How does a small protein grip a surface where charged side chains lie among nonpolar ones? The site here offers helices rich in glutamate, a basic patch, exposed strand backbone and several hydrophobic side chains, and any polar group that a binder covers must give up some of its water. The target is a bacterial (Pseudomonadota) 2-amino-4-hydroxy-6-hydroxymethyldihydropteridine pyrophosphokinase, an enzyme of folate synthesis, and the binder is a 113-residue nanobody. Every structure and every shift in binding below comes from computation, and none has been checked by measurement.

Target sequence: MPASRRCTCACANRRRPSPCCAARLAWKSSAAVNAVAEHPGRLSGDAVPTGPVRAHVGLGGNIGDRKANLETAISRLGETPGITLVARSSFIGTEPWGKTDQEWFLNAAIAVDTTLSARQLLETCLAVETAMGRVREEKWGPRIIDLDILTYGDALIDEEGLQVPHPYIAEREFVLEPLAEIAPDLMIGGKTVRELLNKD

Starting nanobody: DVQLQASGGGSVQAGGSLRLSCVASQNISSFNRLGWYRQVPGSQRERVALIAGENTIYAGSVEGRFTISRDNAKNSIYLQMNNLKPEDSAVYYCRAANEYQYWGQGTQVTVSS

Residues are numbered sequentially along each chain, without an antibody numbering scheme. Each trial makes an edit to the binder and compares it with the best design so far, which at first is the starting nanobody.

Trial 1. Is E99Y, in CDR3, predicted to be favourable or unfavourable for binding?

Result: Unfavourable. The binder's E99 packs against the target's K67 and L106 and forms a salt bridge with K67. Tyrosine keeps the packing but has no negative charge to offer the lysine. The lost charge pairing is the likely cost, and E99 stays.

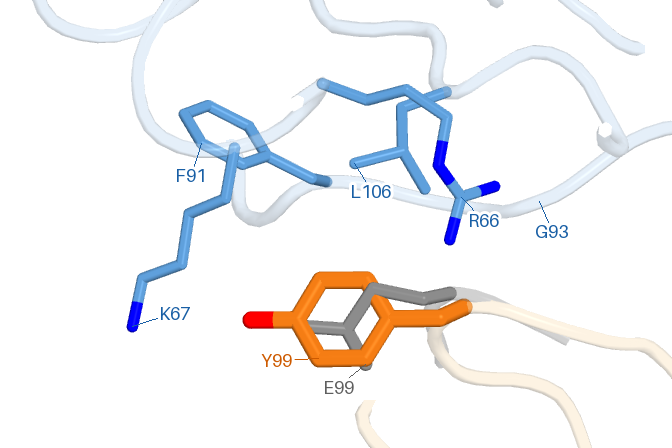
E99Y beside target R66, K67, F91, G93 and L106, with the old side chain gray, the new one orange and the target's residues blue. The close-ups each come from a single predicted structure, whose polar contacts are dashed; the discussion ignores those that don't recur across predictions.

Trial 2. What is the predicted binding consequence of A59Q, in CDR2?

Result: None. A59 only grazes the target's loop residues N198 and D200. The longer glutamine packs against D200 and hydrogen bonds to it, but a bond at the rim of an interface may do little more than replace one with water. The edit is not kept.

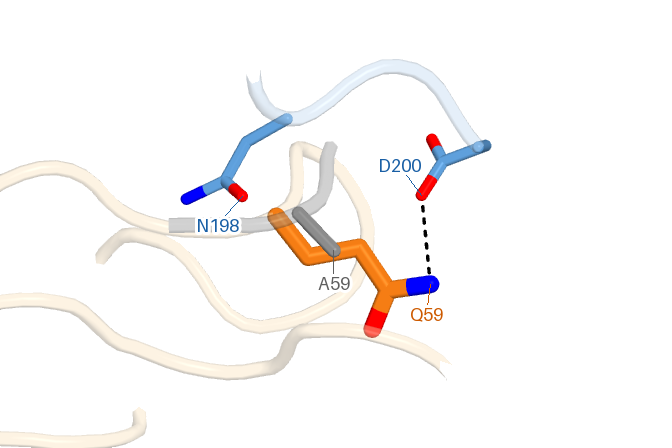
A59Q with target N198 and D200.

Trial 3. Going by the prediction, is Q101E, in CDR3, worth pursuing for binding?

Result: Not for binding; it looks about unchanged. Q101 packs on the target's W104 and hydrogen bonds to the backbone of target G93. Glutamate, similar in shape but lacking the amide donor, keeps the packing and loses the bond. That bond therefore seems dispensable, though with nothing gained, Q101 remains.

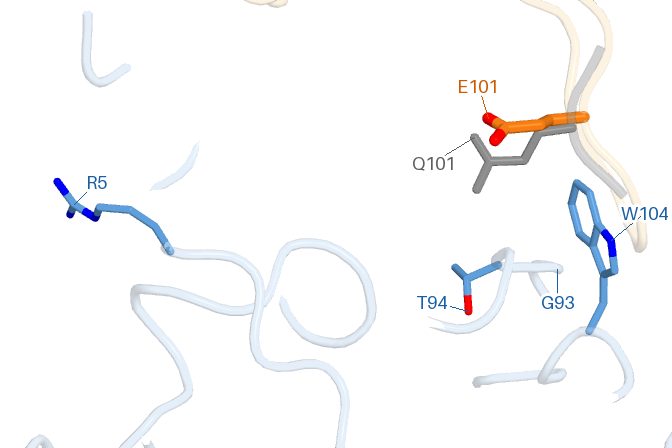
Q101E with target R5, G93, T94 and W104.

Trial 4. In which direction is N98Y, in CDR3, expected to shift affinity for the target?

Result: Downward; predicted affinity drops sharply. N98 makes a backbone-to-backbone hydrogen bond with G93, on a target strand. Y98 loses it and merely brushes target F91 and I92. The binder's E99 takes over the backbone pairing, and Q101 loses its own bond to G93. This suggests that the bulky ring pushes the loop out of register with the strand. The edit is dropped.

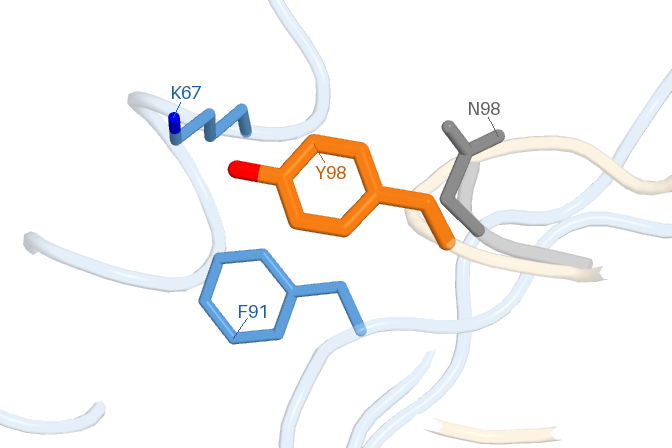
N98Y with target K67 and F91.

Trial 5. Is the binder predicted to bind better with G53A, in CDR2?

Result: No, about the same. G53 scarcely reaches the target's E181, and the added methyl group packs against it. Elsewhere, the binder's N32 loses its hydrogen bond to E181, and L50 loses its packing on target E177. These changes may offset one another, or each may matter little. Glycine is retained.

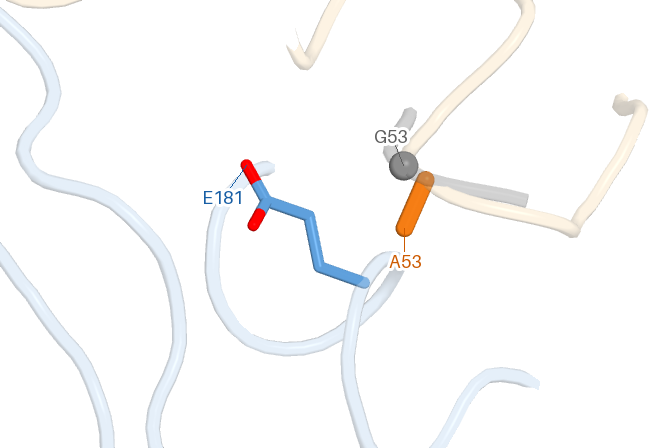
G53A with target E181.

Trial 6. Does the prediction make I57T, in CDR2, favourable or unfavourable for binding?

Result: Strongly unfavourable. I57 packs against R194 on a target helix, and arginine has a long hydrocarbon stem that suits a nonpolar partner. Threonine is also branched, but it is smaller and more polar. The variant cannot be placed on the target with confidence, so its contacts are unknown, and the importance of that nonpolar packing is only an inference. I57 stays.

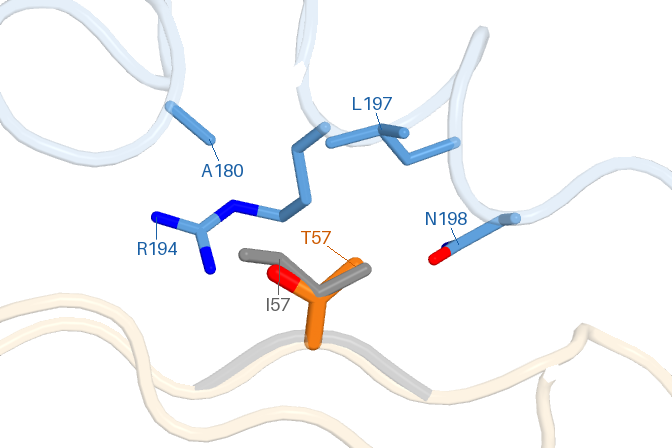
I57T, laid onto the earlier design's pose, with target A180, R194, L197 and N198.

Trial 7. What verdict describes the expected binding consequence of N55G, in CDR2?

Result: Decline, and a steep one. N55 hydrogen bonds to the backbone of the target's helical residues A180 and E181 and packs on P184 in the loop beyond. Glycine has no side chain for either job and also makes a loop more flexible. No reliable bound arrangement emerges for the variant, which is consistent with N55 anchoring CDR2. The asparagine is retained.

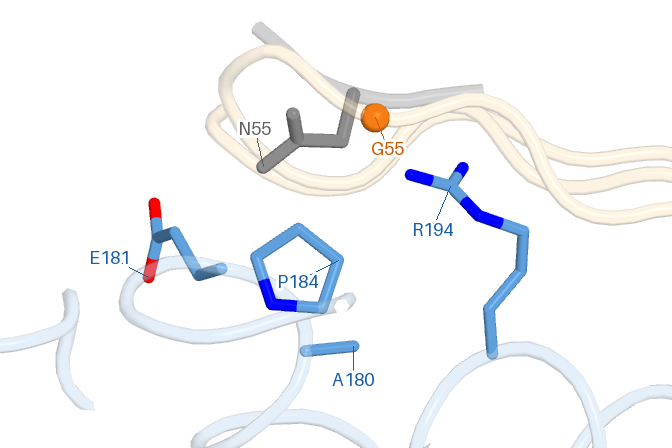
N55G with target A180, E181, P184 and R194.

Trial 8. On its modelled binding, is N32Y, in CDR1, worth pursuing?

Result: No, it is predicted to bind worse. N32 packs on the target's S90 and hydrogen bonds to E181, whereas tyrosine keeps only the packing. The missing bond is a doubtful explanation, because G53A loses it too with no net penalty. The ring may simply be too large for this spot, and the edit is discarded.

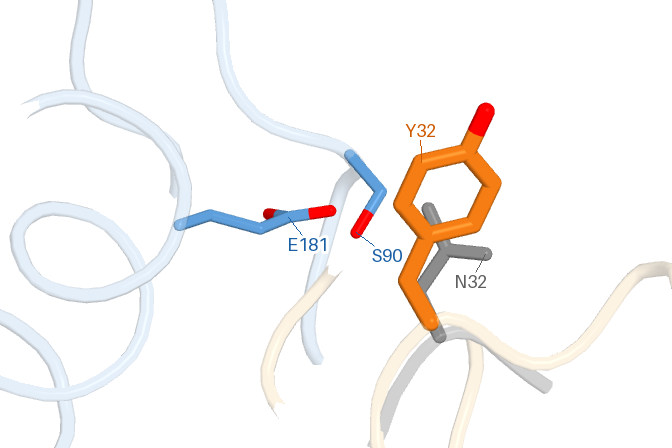
N32Y with target S90 and E181.

Trial 9. Which way is N98D, in CDR3, expected to move affinity?

Result: Upward; affinity likely rises. Aspartate is nearly the same shape as asparagine and keeps the backbone pairing with target G93 that tyrosine disrupts. No new contact at this position accounts for the gain. The added negative charge might suit the target's basic R66 and K67, but that is conjecture. N98D is carried forward, making this the best design so far.

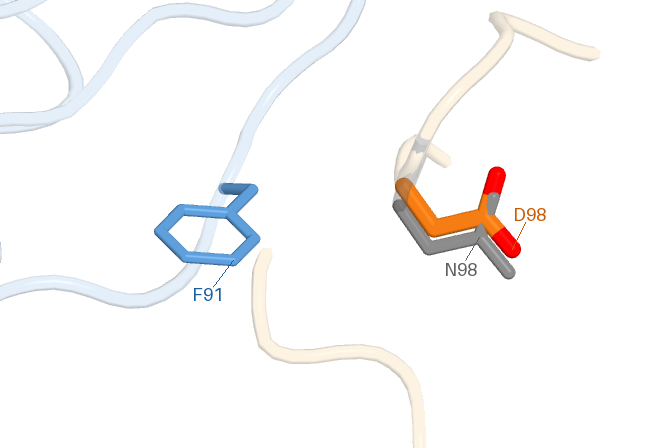
N98D with target F91.

Trial 10. With N98D in place, is the binder expected to bind better with G53D, in CDR2?

Result: No, far worse. Where glycine barely meets the target's E181, aspartate presses against it. The binder's Y37 gains a hydrogen bond to target E177, and its E46 no longer lies near the like-charged target D200, yet neither change rescues the variant. Since alanine is tolerated here, the probable fault is placing one carboxylate against another. The edit is rejected.

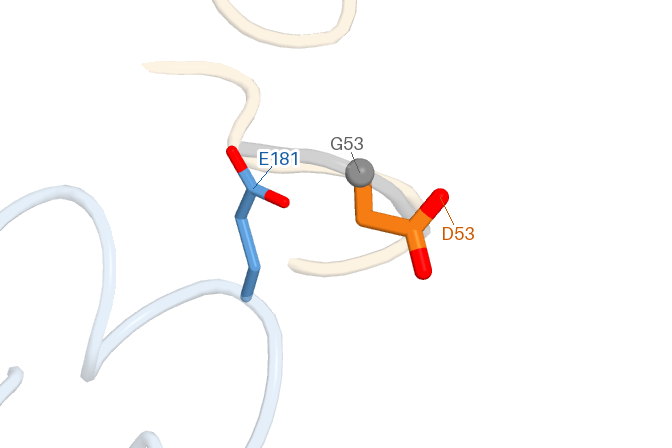
G53D with target E181.

Trial 11. On the design carrying N98D, is N32Y predicted to be favourable or unfavourable for binding?

Result: Unfavourable, by a wide margin. In this design N32 packs on target S90 and has no hydrogen bond to E181 to lose. Tyrosine packs on both S90 and E181, so the added contact brings no benefit. The contacts do not explain the size of the drop, although a poor fit for the large ring would agree with both N32Y trials. N32 stays.

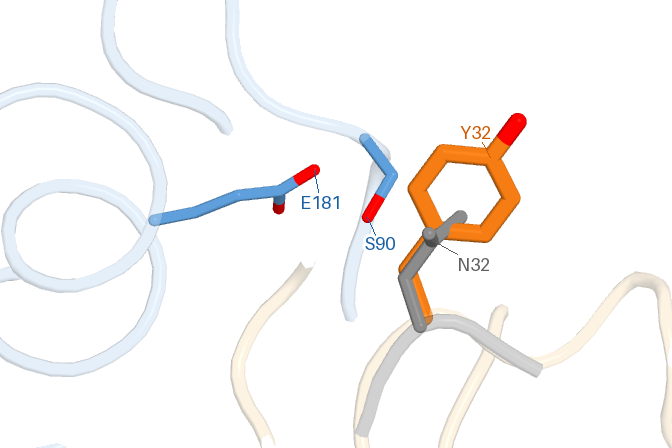
N32Y in the N98D design, with target S90 and E181.

Trial 12. What is the modelled effect of L50I, in CDR2, on binding?

Result: Decline. L50 packs on the target's E177, while isoleucine, which branches closer to the backbone, leaves E177 and only skims target L197. Other binder residues adjust: R33 gains a hydrogen bond to the E177 backbone and packing on E181, and R47 gains packing on L197. G53A loses the L50 contact without net harm, so the cost may lie in this wider resettling around a differently shaped side chain. Leucine is kept.

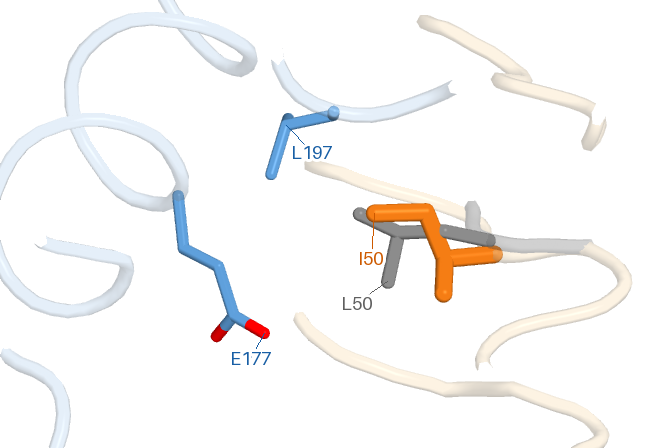
L50I with target E177 and L197.

Trial 13. Does predicted binding make E99T, in CDR3, worth pursuing?

Result: No, it is expected to bind worse. In the best design so far, E99 forms salt bridges with the target's R66 and K67 and packs on K67 and L106. The short, neutral threonine gives all of this up for a backbone hydrogen bond with target G93. Taken with E99Y, this points to a need for negative charge that can reach the basic patch, and E99 remains.

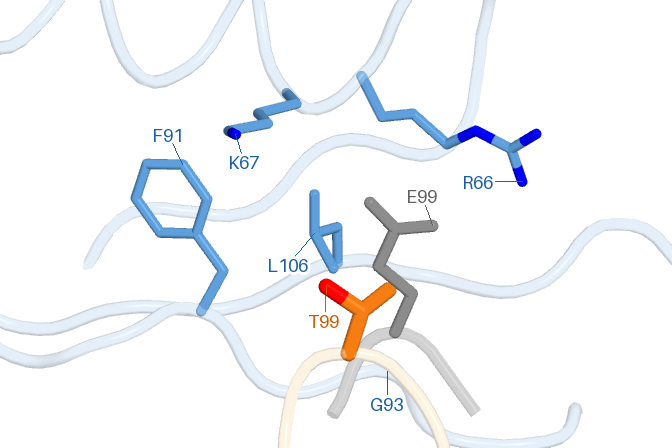
E99T with target R66, K67, F91, G93 and L106.

Trial 14. In which direction is R33F, in CDR1, predicted to shift affinity?

Result: Upward; affinity likely increases. R33 hydrogen bonds to the target's S90, packs on I92 and E177, and forms salt bridges with E177 and E181. Phenylalanine gives up those polar bonds and packs across S90, I92, E177, P178 and E181, while the binder's N32 gains a hydrogen bond to S90. The ring plausibly suits a hollow lined by isoleucine, proline and glutamate stems, and it avoids the cost of stripping water from an arginine. R33F joins N98D in the best design so far.

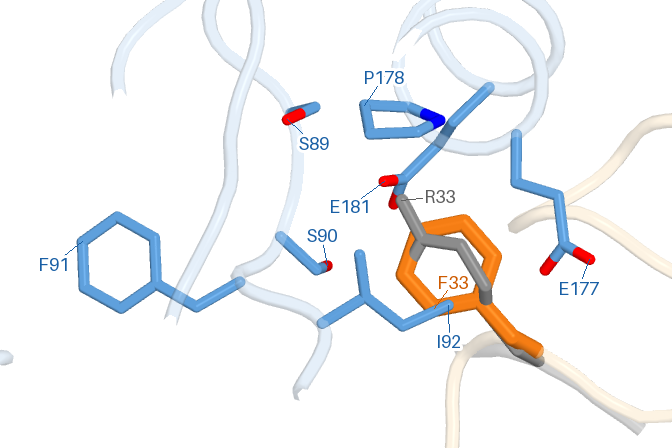
R33F with target S89, S90, F91, I92, E177, P178 and E181.

Trial 15. Is the binder predicted to bind better with R95I, in CDR3?

Result: No, worse. R95 forms a salt bridge with the target's E177. The shorter, uncharged isoleucine makes no lasting contact with the target, and the binder's L50 also loses its packing on E177. Unlike F33, this nonpolar replacement offers no packing in exchange for the lost charge pair, which probably explains the difference. R95 is kept.

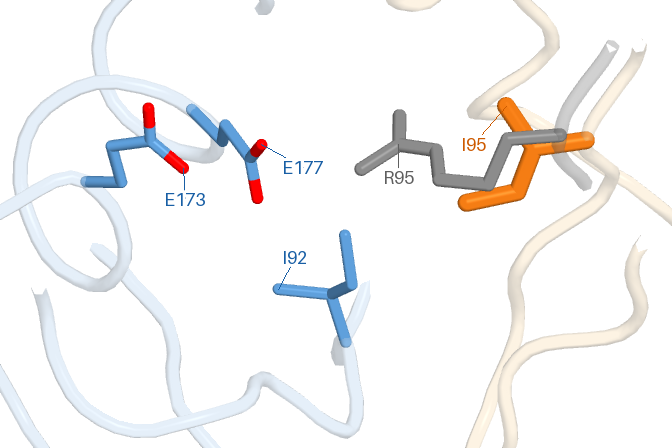
R95I with target I92, E173 and E177.

The best design overall carries R33F/N98D. It is predicted to bind far better than the starting nanobody, and its interface is modelled with confidence.

Final nanobody: DVQLQASGGGSVQAGGSLRLSCVASQNISSFNFLGWYRQVPGSQRERVALIAGENTIYAGSVEGRFTISRDNAKNSIYLQMNNLKPEDSAVYYCRAADEYQYWGQGTQVTVSS

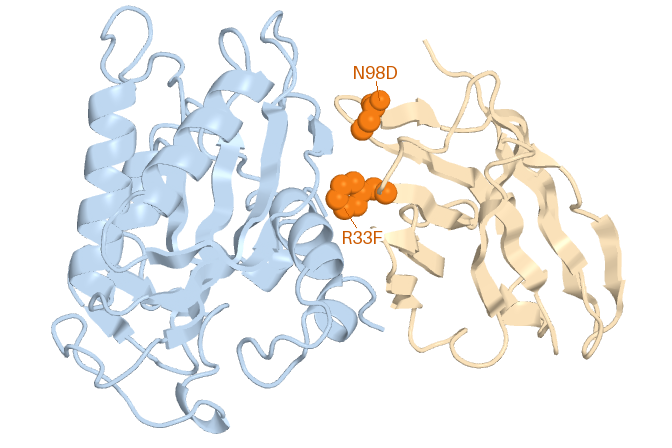
The whole final complex, with the target pale blue, the binder pale orange and the side chains that differ from the start shown as orange spheres.

What does this target want from a binder? The predictions favour an aromatic ring at binder position 33, lying across target I92, P178 and the neighbouring glutamates, with a compact residue such as asparagine at 32. In CDR3 they favour arginine at 95 for target E177, aspartate at 98 with its backbone paired to G93, and glutamate at 99 for the basic patch around K67. In CDR2 they favour leucine at 50, a tiny uncharged residue at 53, asparagine at 55 to bond with the target's backbone at A180 and E181, and nonpolar isoleucine at 57 against R194.

The binder's framework R47 pairs with target E173 and E177, and its Y100 contacts target E103 and W104, but neither position is varied here. Positions 59 and 101 tolerate the edits tried. The predictions argue against tyrosine at 32 or 98, isoleucine at 50, an acid at 53 facing target E181, trimming the side chains at 55 or 57, and removing the charge at 95 or 99.